# Substitutions in a minibinder against a DUF3617 family protein

The starting design is an 85-residue minibinder that lays two helices across the strands and adjoining loops of its target, a DUF3617 family protein from Sphingomonadales.

Target sequence: METVKTMRVKQTLAALAIGASCMLAAPALGQKPPLAMLDELEHGDWELRERGVPGPARSICLDNGRKLIQLRHPGLACSSVIVDDKANDVTVQYTCKGQGYGRTHVRRETNALIQIESQGIVDGLPFSYVAEGRRAGACRG

Starting design: QKFFEEPLTKEKLDIFFNDMYDELMAAKKYTEKKEKKEKDKGEKKKLKKFLKRFDKEEKFLDKFKEKFKENIEKGLEALKEFFKN

In silico complex, binder last:
Amino acid sequence: METVKTMRVKQTLAALAIGASCMLAAPALGQKPPLAMLDELEHGDWELRERGVPGPARSICLDNGRKLIQLRHPGLACSSVIVDDKANDVTVQYTCKGQGYGRTHVRRETNALIQIESQGIVDGLPFSYVAEGRRAGACRG
Amino acid sequence: QKFFEEPLTKEKLDIFFNDMYDELMAAKKYTEKKEKKEKDKGEKKKLKKFLKRFDKEEKFLDKFKEKFKENIEKGLEALKEFFKN
């Protein structure tokens, strides 16, 4: 099930006609699949530690790195555009009609260590989320 | 069943940006109404801070939309050059 309705890069077959891939910078010239960096992140149990928030980290089972895009709008089918898609940095803007929107930047330090910044509108209020994510092991069964 | 989405067109981008602005404006309008009715000084101050954040976000989205439109035009120009021969 796709949780993000995207104008992303399944568009590459036709994006040259409308220039969307060109708006994603030079990597859109066909070197890698879109958002390849997110697909390369290790699968498993990840701990997300929000900056400036004391207490235990939040755990997620990451079997699809693209789940990191919509952490504040989980499970919603939203439209999105890829703003930046580099080897170690991706930025995605997404809109969930009637439910807000978000803009998520993920920076990869290693395939087991990332930095996430996300901001937008959820439940009618502004949100800002800054966290470090680390793979901690296999997902708990 | 998965379907490839249709090509990203200028029309689809306009819809995307309009929907995005609609979400921001709806949140802003809702917050303005709450702020006008709020009697508690602390809560009123928090709502005013949200309104300032919405104003900053709106300015950011204006620049983002401009940059995105510029990139669409560059992509269209590159395609025209490719088919010139």

The binder's first helix runs from Phe16, on target Ser79–Val81, Gln93 and Tyr94, to Ala27, on target Ile121 and Gly124. Its second runs back from target Leu125 and Pro126, past Tyr101 and Arg103, to Val81.

All structures and binding effects described here are computational predictions, not measurements. Each step alters the running best, initially the starting design, and is compared with it. Substitutions are in the binder and carry forward only where stated.

## Step 1: Thr9→Val + Phe64→Glu

Thr9, in a loop, has no steady target contact; Phe64, in the second helix, rests on target Val83 and Gln93. Predicted binding is much weaker, and the variant cannot be placed reliably. A charge against valine is a plausible cause, though neither substitution is tested alone.

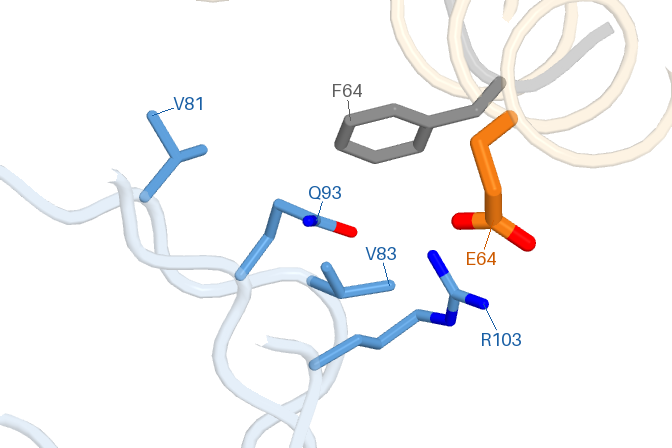
Phe64→Glu near target Val81, Val83, Gln93 and Arg103; close-ups show the old side chain gray, the new one orange and target residues blue. Each close-up shows one of several predicted models, with close polar atoms joined by dashes; the text counts only contacts that most of the models share.

## Step 2: Leu61→Gly + Leu79→Ala

Leu61 grazes target Tyr101 and Arg103, while Leu79, in a strand, makes no lasting contact. The predicted effect is negative. Neither new residue engages the target, and binder Met20 loses target Gln93 as the pose shifts. Glycine may destabilize the second helix.

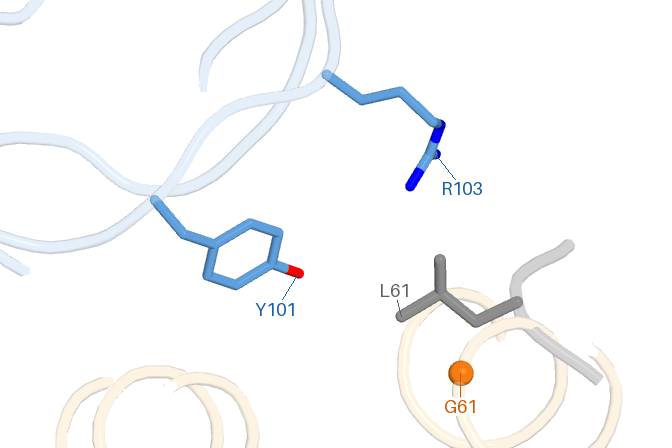
Leu61→Gly with target Tyr101 and Arg103.

## Step 3: Asp19→Tyr + Ala27→Pro

In the first helix, Asp19 lies against target Lys97, and Ala27 against target Ile121 and Gly124. The pair gives much weaker predicted binding and no dependable pose. Proline could kink the helix, and tyrosine removes a negative charge beside the lysine.

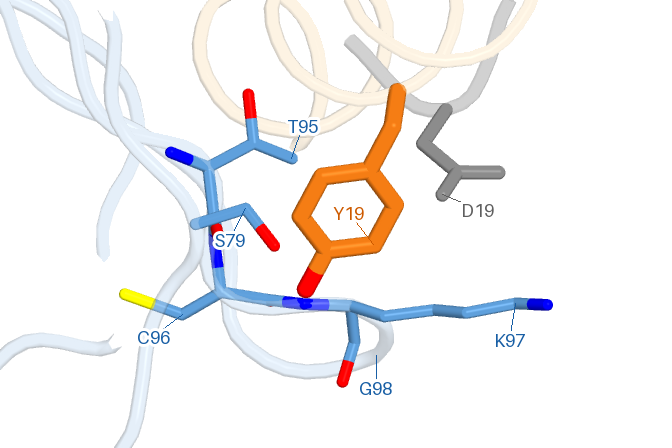
Asp19→Tyr, overlaid on the earlier pose, with target Ser79 and Thr95–Gly98.

## Step 4: Leu8→Phe + Glu23→Asp

Loop residue Leu8 has no regular contact. Glu23 touches target Lys97, Gly98, Gly100 and Tyr101, hydrogen-bonding to the glycines' backbone. Predicted binding is essentially unchanged. Phe8 reaches target Val81, while the shorter Asp23 keeps the hydrogen bonds but loses target Lys97 and Tyr101. Gains and losses may cancel.

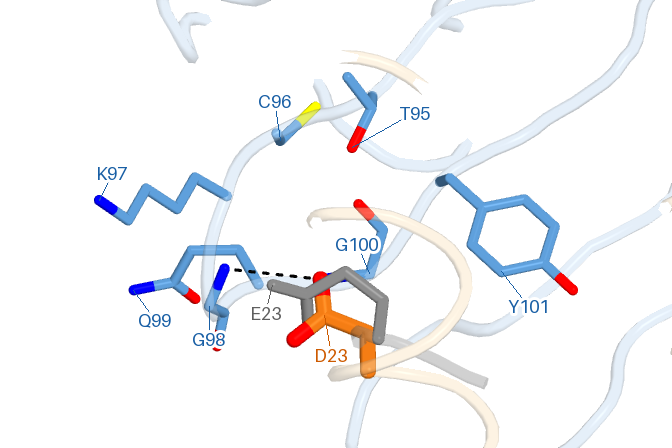
Glu23→Asp beside target Thr95–Tyr101.

## Step 5: Phe16→Tyr + Asp19→Leu

Phe16 covers target Ser79–Val81, Gln93 and Tyr94, and Asp19 meets target Lys97. The predicted effect is strongly negative, leaving the binder's placement uncertain. The added hydroxyl may not fit this enclosed site, or losing aspartate may be costly, as step 3 also allows.

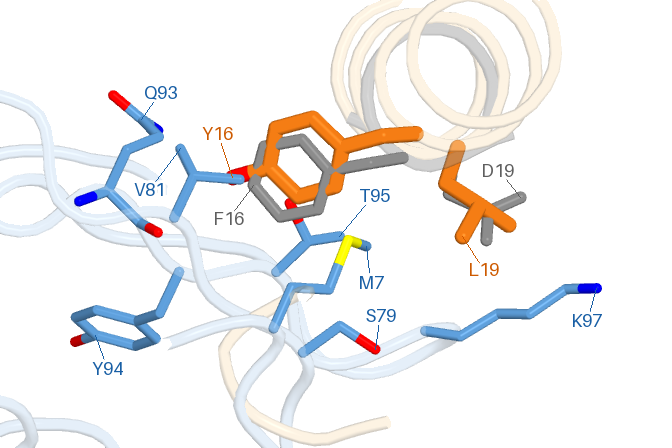
Phe16→Tyr + Asp19→Leu, overlaid on the earlier pose, with target residues including Val81, Gln93 and Lys97.

## Step 6: Ala27→Ile + Leu61→Phe

Ala27 sits against target Ile121 and Gly124; Leu61 only brushes target Tyr101 and Arg103. Predicted binding becomes much weaker, and no reliable complex emerges. Both side chains grow, so either could crowd the interface.

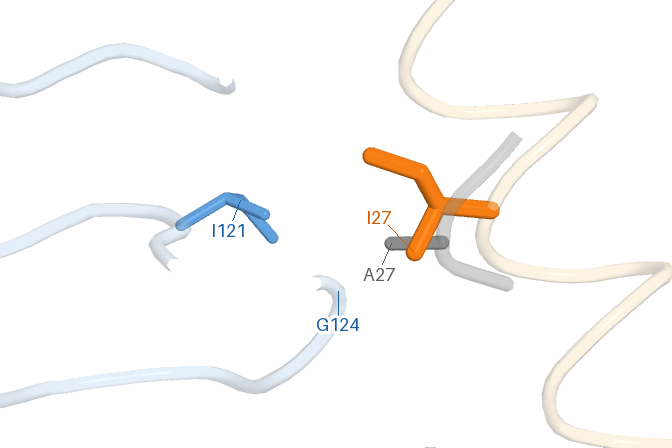
Ala27→Ile, overlaid on the earlier pose, with target Ile121 and Gly124.

## Step 7: Lys12→Ile + Gly75→Leu

Neither Lys12, in the first helix, nor Gly75, in a loop, consistently touches the target. The result is a large negative predicted effect. The pose shifts and Leu75 meets target Ala20, which does not explain the decline. The binder's loop may need glycine's flexibility.

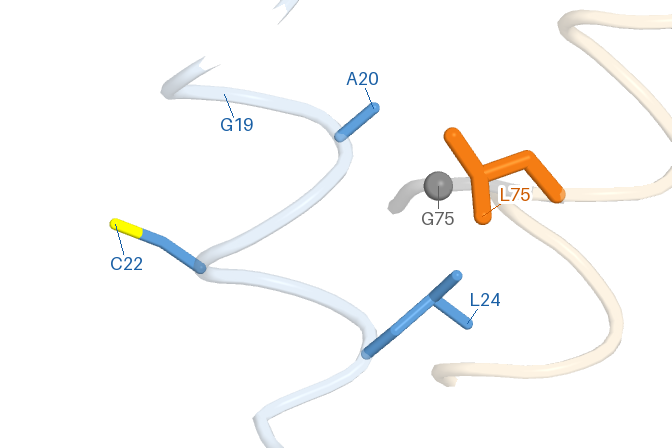
Gly75→Leu with target Gly19, Ala20, Cys22 and Leu24.

## Step 8: Glu23→Trp + Phe50→Tyr

Glu23 hydrogen-bonds to the backbone of target Gly98 and Gly100, and Phe50, in the second helix, lies on target Leu125 and Pro126. Predicted binding is weaker. Tyr50 keeps those partners. Trp23 spreads over target Gly98–Gly100 and Gly124 but loses the hydrogen bonds and target Lys97 and Tyr101, perhaps because its ring is too bulky to settle in.

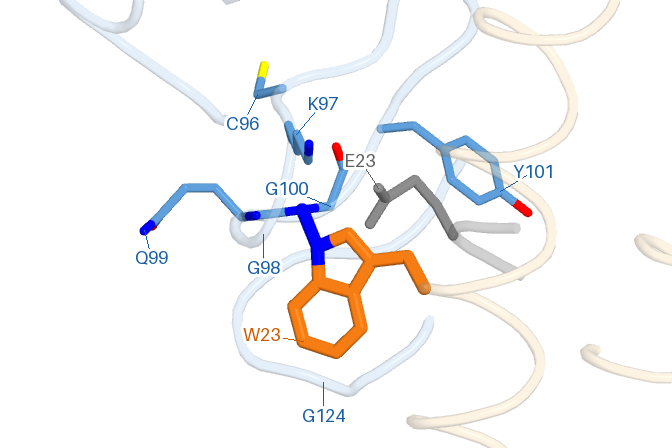
Glu23→Trp with target Cys96–Tyr101 and Gly124.

## Step 9: Leu8→Met + Ala27→Ile

Leu8 lacks a steady partner, whereas Ala27 contacts target Ile121 and Gly124. Predicted binding is far weaker, with no trustworthy pose. Ile27 is shared with step 6, suggesting that the close approach to target Gly124 leaves little room for a branched side chain.

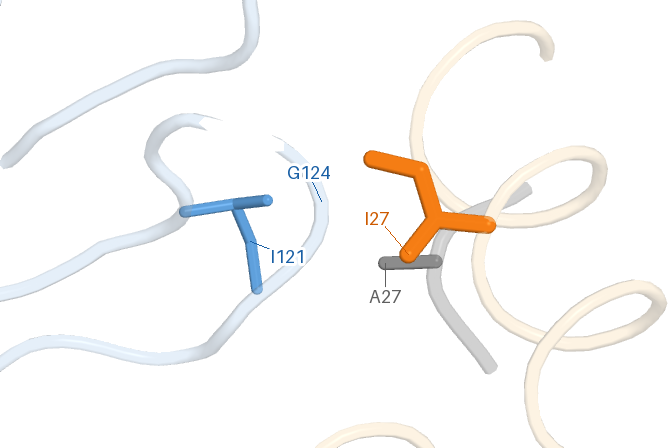
Ala27→Ile with target Ile121 and Gly124.

## Step 10: Phe54→Tyr + Phe60→Asp

In the second helix, Phe54 touches target Ile121 and Pro126, and Phe60 leans on target Arg103. The predicted effect is strongly negative. Tyr54 retains its contacts, but Asp60 forms no steady salt bridge with the arginine. A hydroxyl in a nonpolar patch, or aspartate's poor helix propensity, could be responsible.

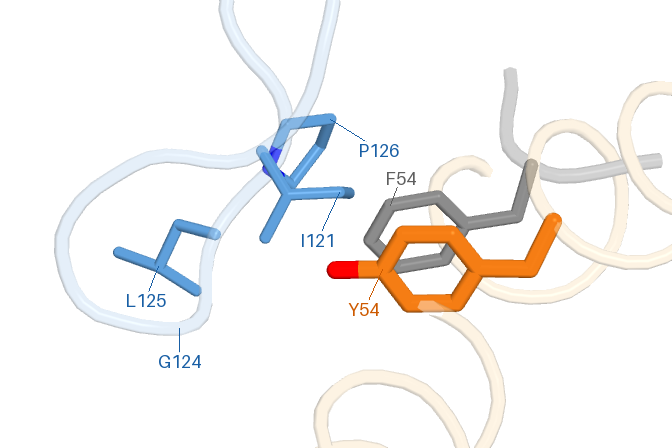
Phe54→Tyr with target Ile121 and Gly124–Pro126.

## Step 11: Phe60→Trp + Leu79→Met

Phe60 rests on target Arg103, and Leu79 has no stable contact. Predicted binding is stronger, and both substitutions enter the running best. Trp60 stays on the arginine, where its larger ring may improve a cation–π interaction; Met79 remains unengaged. As the pose shifts, binder Tyr30 gains target Gly124 and binder Asp19 leaves target Lys97.

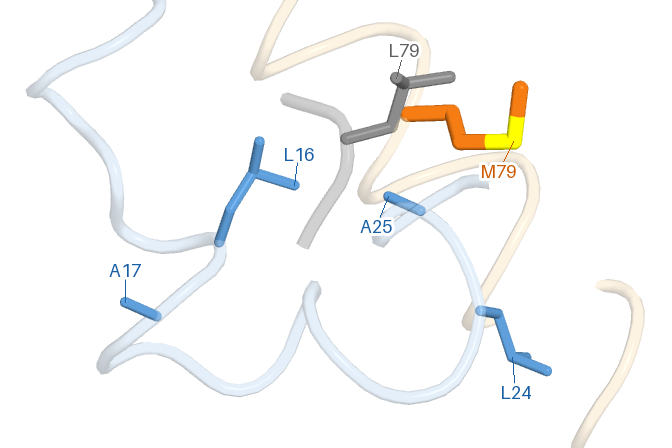
Leu79→Met with target Leu16, Ala17, Leu24 and Ala25.

## Step 12: Phe3→Lys + Phe50→Trp

In the running best, Phe3, on the first strand, nestles among target Leu35, Arg66, Ile69, Ser80 and Val92; Phe50 covers target Leu125 and Pro126. The predicted effect is negative. Trp50 keeps its partners, but Lys3 holds none. A positive charge probably suits this largely nonpolar, arginine-bordered patch poorly.

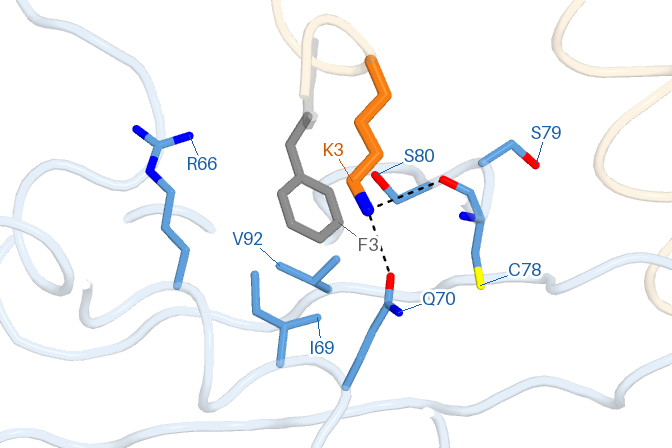
Phe3→Lys with target residues including Arg66, Ile69, Ser80 and Val92.

## Step 13: Met20→His + Phe82→Tyr

Met20, in the first helix, contacts target Gln93 and Tyr101, while strand residue Phe82 touches target Lys10 and Leu13. Predicted binding turns much weaker. His20 hydrogen-bonds to target Gln93 and adds Thr95, but Tyr82 disengages and binder Glu57 loses its hydrogen bond to target Tyr101. A rigid polar ring may disturb packing that flexible methionine accommodates.

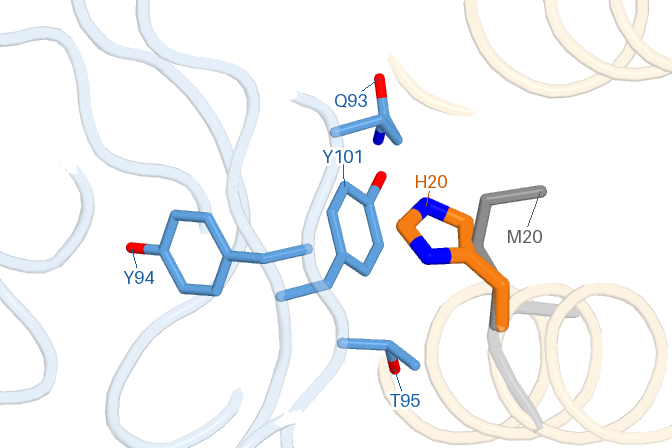
Met20→His with target Gln93–Thr95 and Tyr101.

## Step 14: Phe64→Leu + Lys80→Tyr

Phe64 lies on target Val83 and Gln93; strand residue Lys80 has no persistent contact. The predicted effect is positive, so this variant becomes the running best. Leu64 keeps the same partners and Tyr80 reaches target Pro34. Binder Asp19 now hydrogen-bonds to target Thr95 and the Lys97 backbone, although binder Glu23 loses its bond to target Gly100. The smaller, still nonpolar leucine may let the helices reseat.

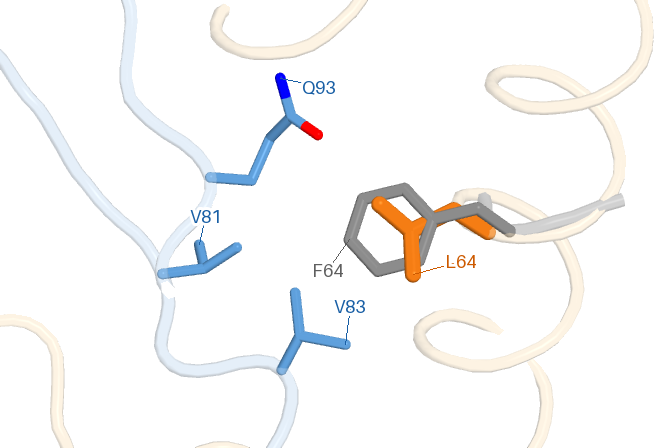
Phe64→Leu with target Val81, Val83 and Gln93.

## Step 15: Trp60→Ala + Tyr80→Lys

Trp60 sits against target Arg103, and Tyr80 against target Pro34. Predicted binding stays about level. Ala60 scarcely reaches the arginine and Lys80 loses the proline, while binder Phe3, Ala27 and Phe50 pick up target Leu35, Gly124 and Leu125, respectively. Neither ring appears essential, though the shifted pose may compensate.

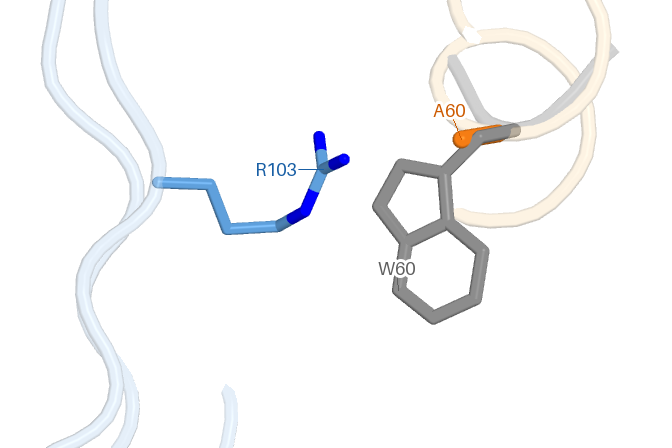
Trp60→Ala, with the old binder overlaid on the new pose, beside target Arg103.

## Step 16: Phe3→Val + Glu57→Lys

Phe3 now only skims target Arg66. Glu57, in the second helix, hydrogen-bonds to target Tyr101 and forms a salt bridge with target Arg103. Much weaker predicted binding follows. Val3 finds target Ile82, and Lys57 turns to target Gln119 and Pro126. The likeliest cause is charge reversal, which replaces attraction to the arginine with repulsion.

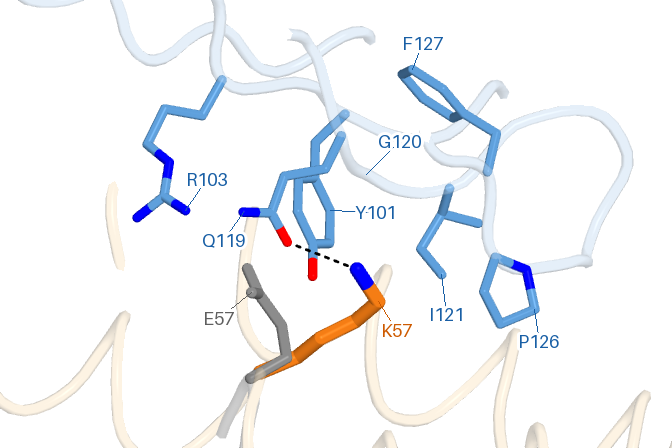
Glu57→Lys with target residues including Tyr101, Arg103, Gln119 and Pro126.

## Step 17: Leu24→Tyr + Phe83→Ser

Leu24, in the first helix, lightly touches target Tyr101 and Ile121; strand residue Phe83 has no steady contact. The predicted effect is neutral. Tyr24 just reaches target Tyr101, and Ser83 stays free. Binder Asp19 loses hydrogen bonds while binder Glu23 regains the target Gly100 backbone, possibly an even trade.

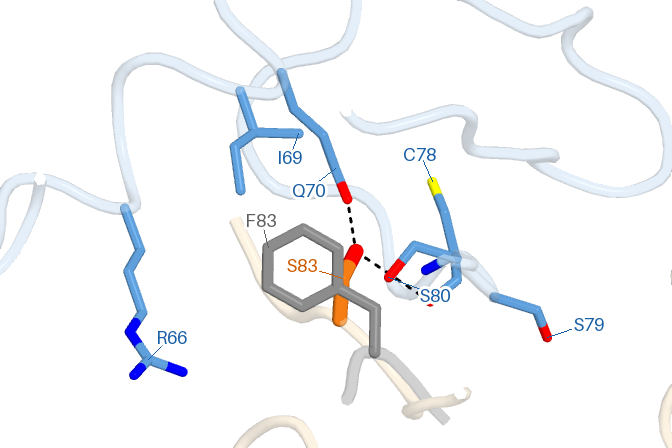
Phe83→Ser with target Arg66, Ile69, Gln70 and Cys78–Ser80.

## Step 18: Glu23→Ile + Arg53→Met

Glu23 hydrogen-bonds to the backbone of target Gly98 and Gln99 and contacts Gly100 and Tyr101. Arg53, in the second helix, grazes target Pro126–Ser128. Predicted binding is stronger, and both substitutions are kept. Ile23 gives up the hydrogen bonds but, unlike Trp23 in step 8, holds target Tyr101 and adds Ile121. Met53 settles on target Pro126. Better nonpolar packing at either position could account for the gain.

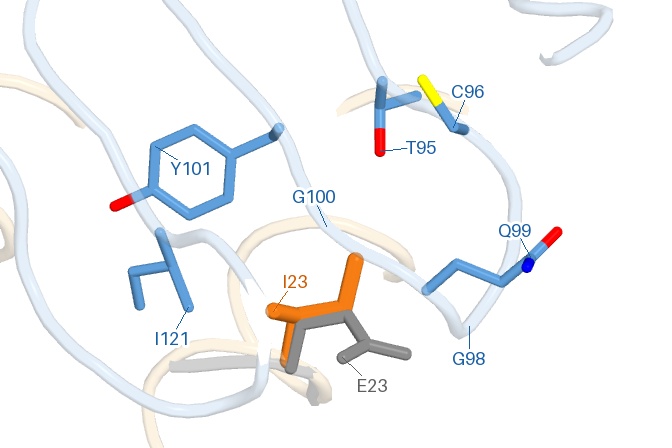
Glu23→Ile, with the old binder overlaid on the new pose, near target Gly98–Tyr101 and Ile121.

## The final design

The best design overall comes from step 18 and carries Glu23→Ile + Arg53→Met + Phe60→Trp + Phe64→Leu + Leu79→Met + Lys80→Tyr. Its predicted binding is much stronger than at the start, and its interface is modelled with confidence.

Final sequence: QKFFEEPLTKEKLDIFFNDMYDILMAAKKYTEKKEKKEKDKGEKKKLKKFLKMFDKEEKWLDKLKEKFKENIEKGLEAMYEFFKN

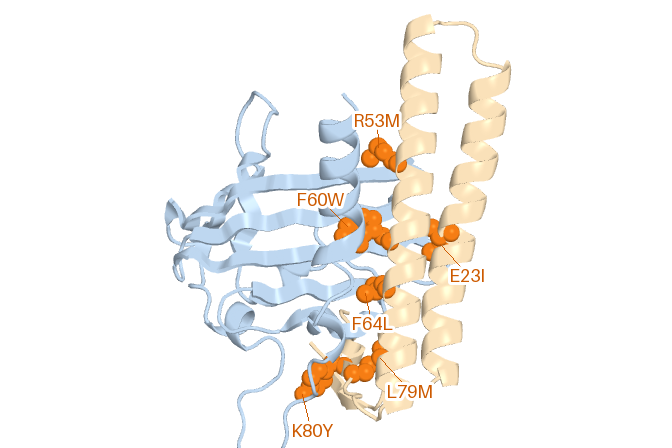
The whole final complex, with the target pale blue, the binder pale orange and side chains that differ from the start as orange spheres.

## What this target wants from a binder

Because substitutions come in pairs, single-position preferences are inferences. The predictions favor a mostly nonpolar face across both helices. Binder Phe16 covers target Ser79–Val81 and Gln93–Thr95, with flexible Met20 beside target Tyr101 and nonpolar Leu64 and Phe68 on target Val83. At the other end, medium-sized Ile23, small Ala27, Phe50, Met53 and Phe54 enclose target Ile121 and Gly124–Pro126.

The favored polar contacts are acidic: binder Glu57 with target Tyr101 and Arg103, and binder Asp19 with target Thr95 and the nearby loop backbone. Binder position 60 accepts tryptophan or alanine.

The predictions argue against positive charge at binder positions 3 and 57, acids at 60 and 64, isoleucine or proline at 27, tryptophan at 23 and histidine at 20. They also suggest caution with hydroxyls on the rings at 16 and 54, glycine within the second helix and replacement of the binder's loop Gly75.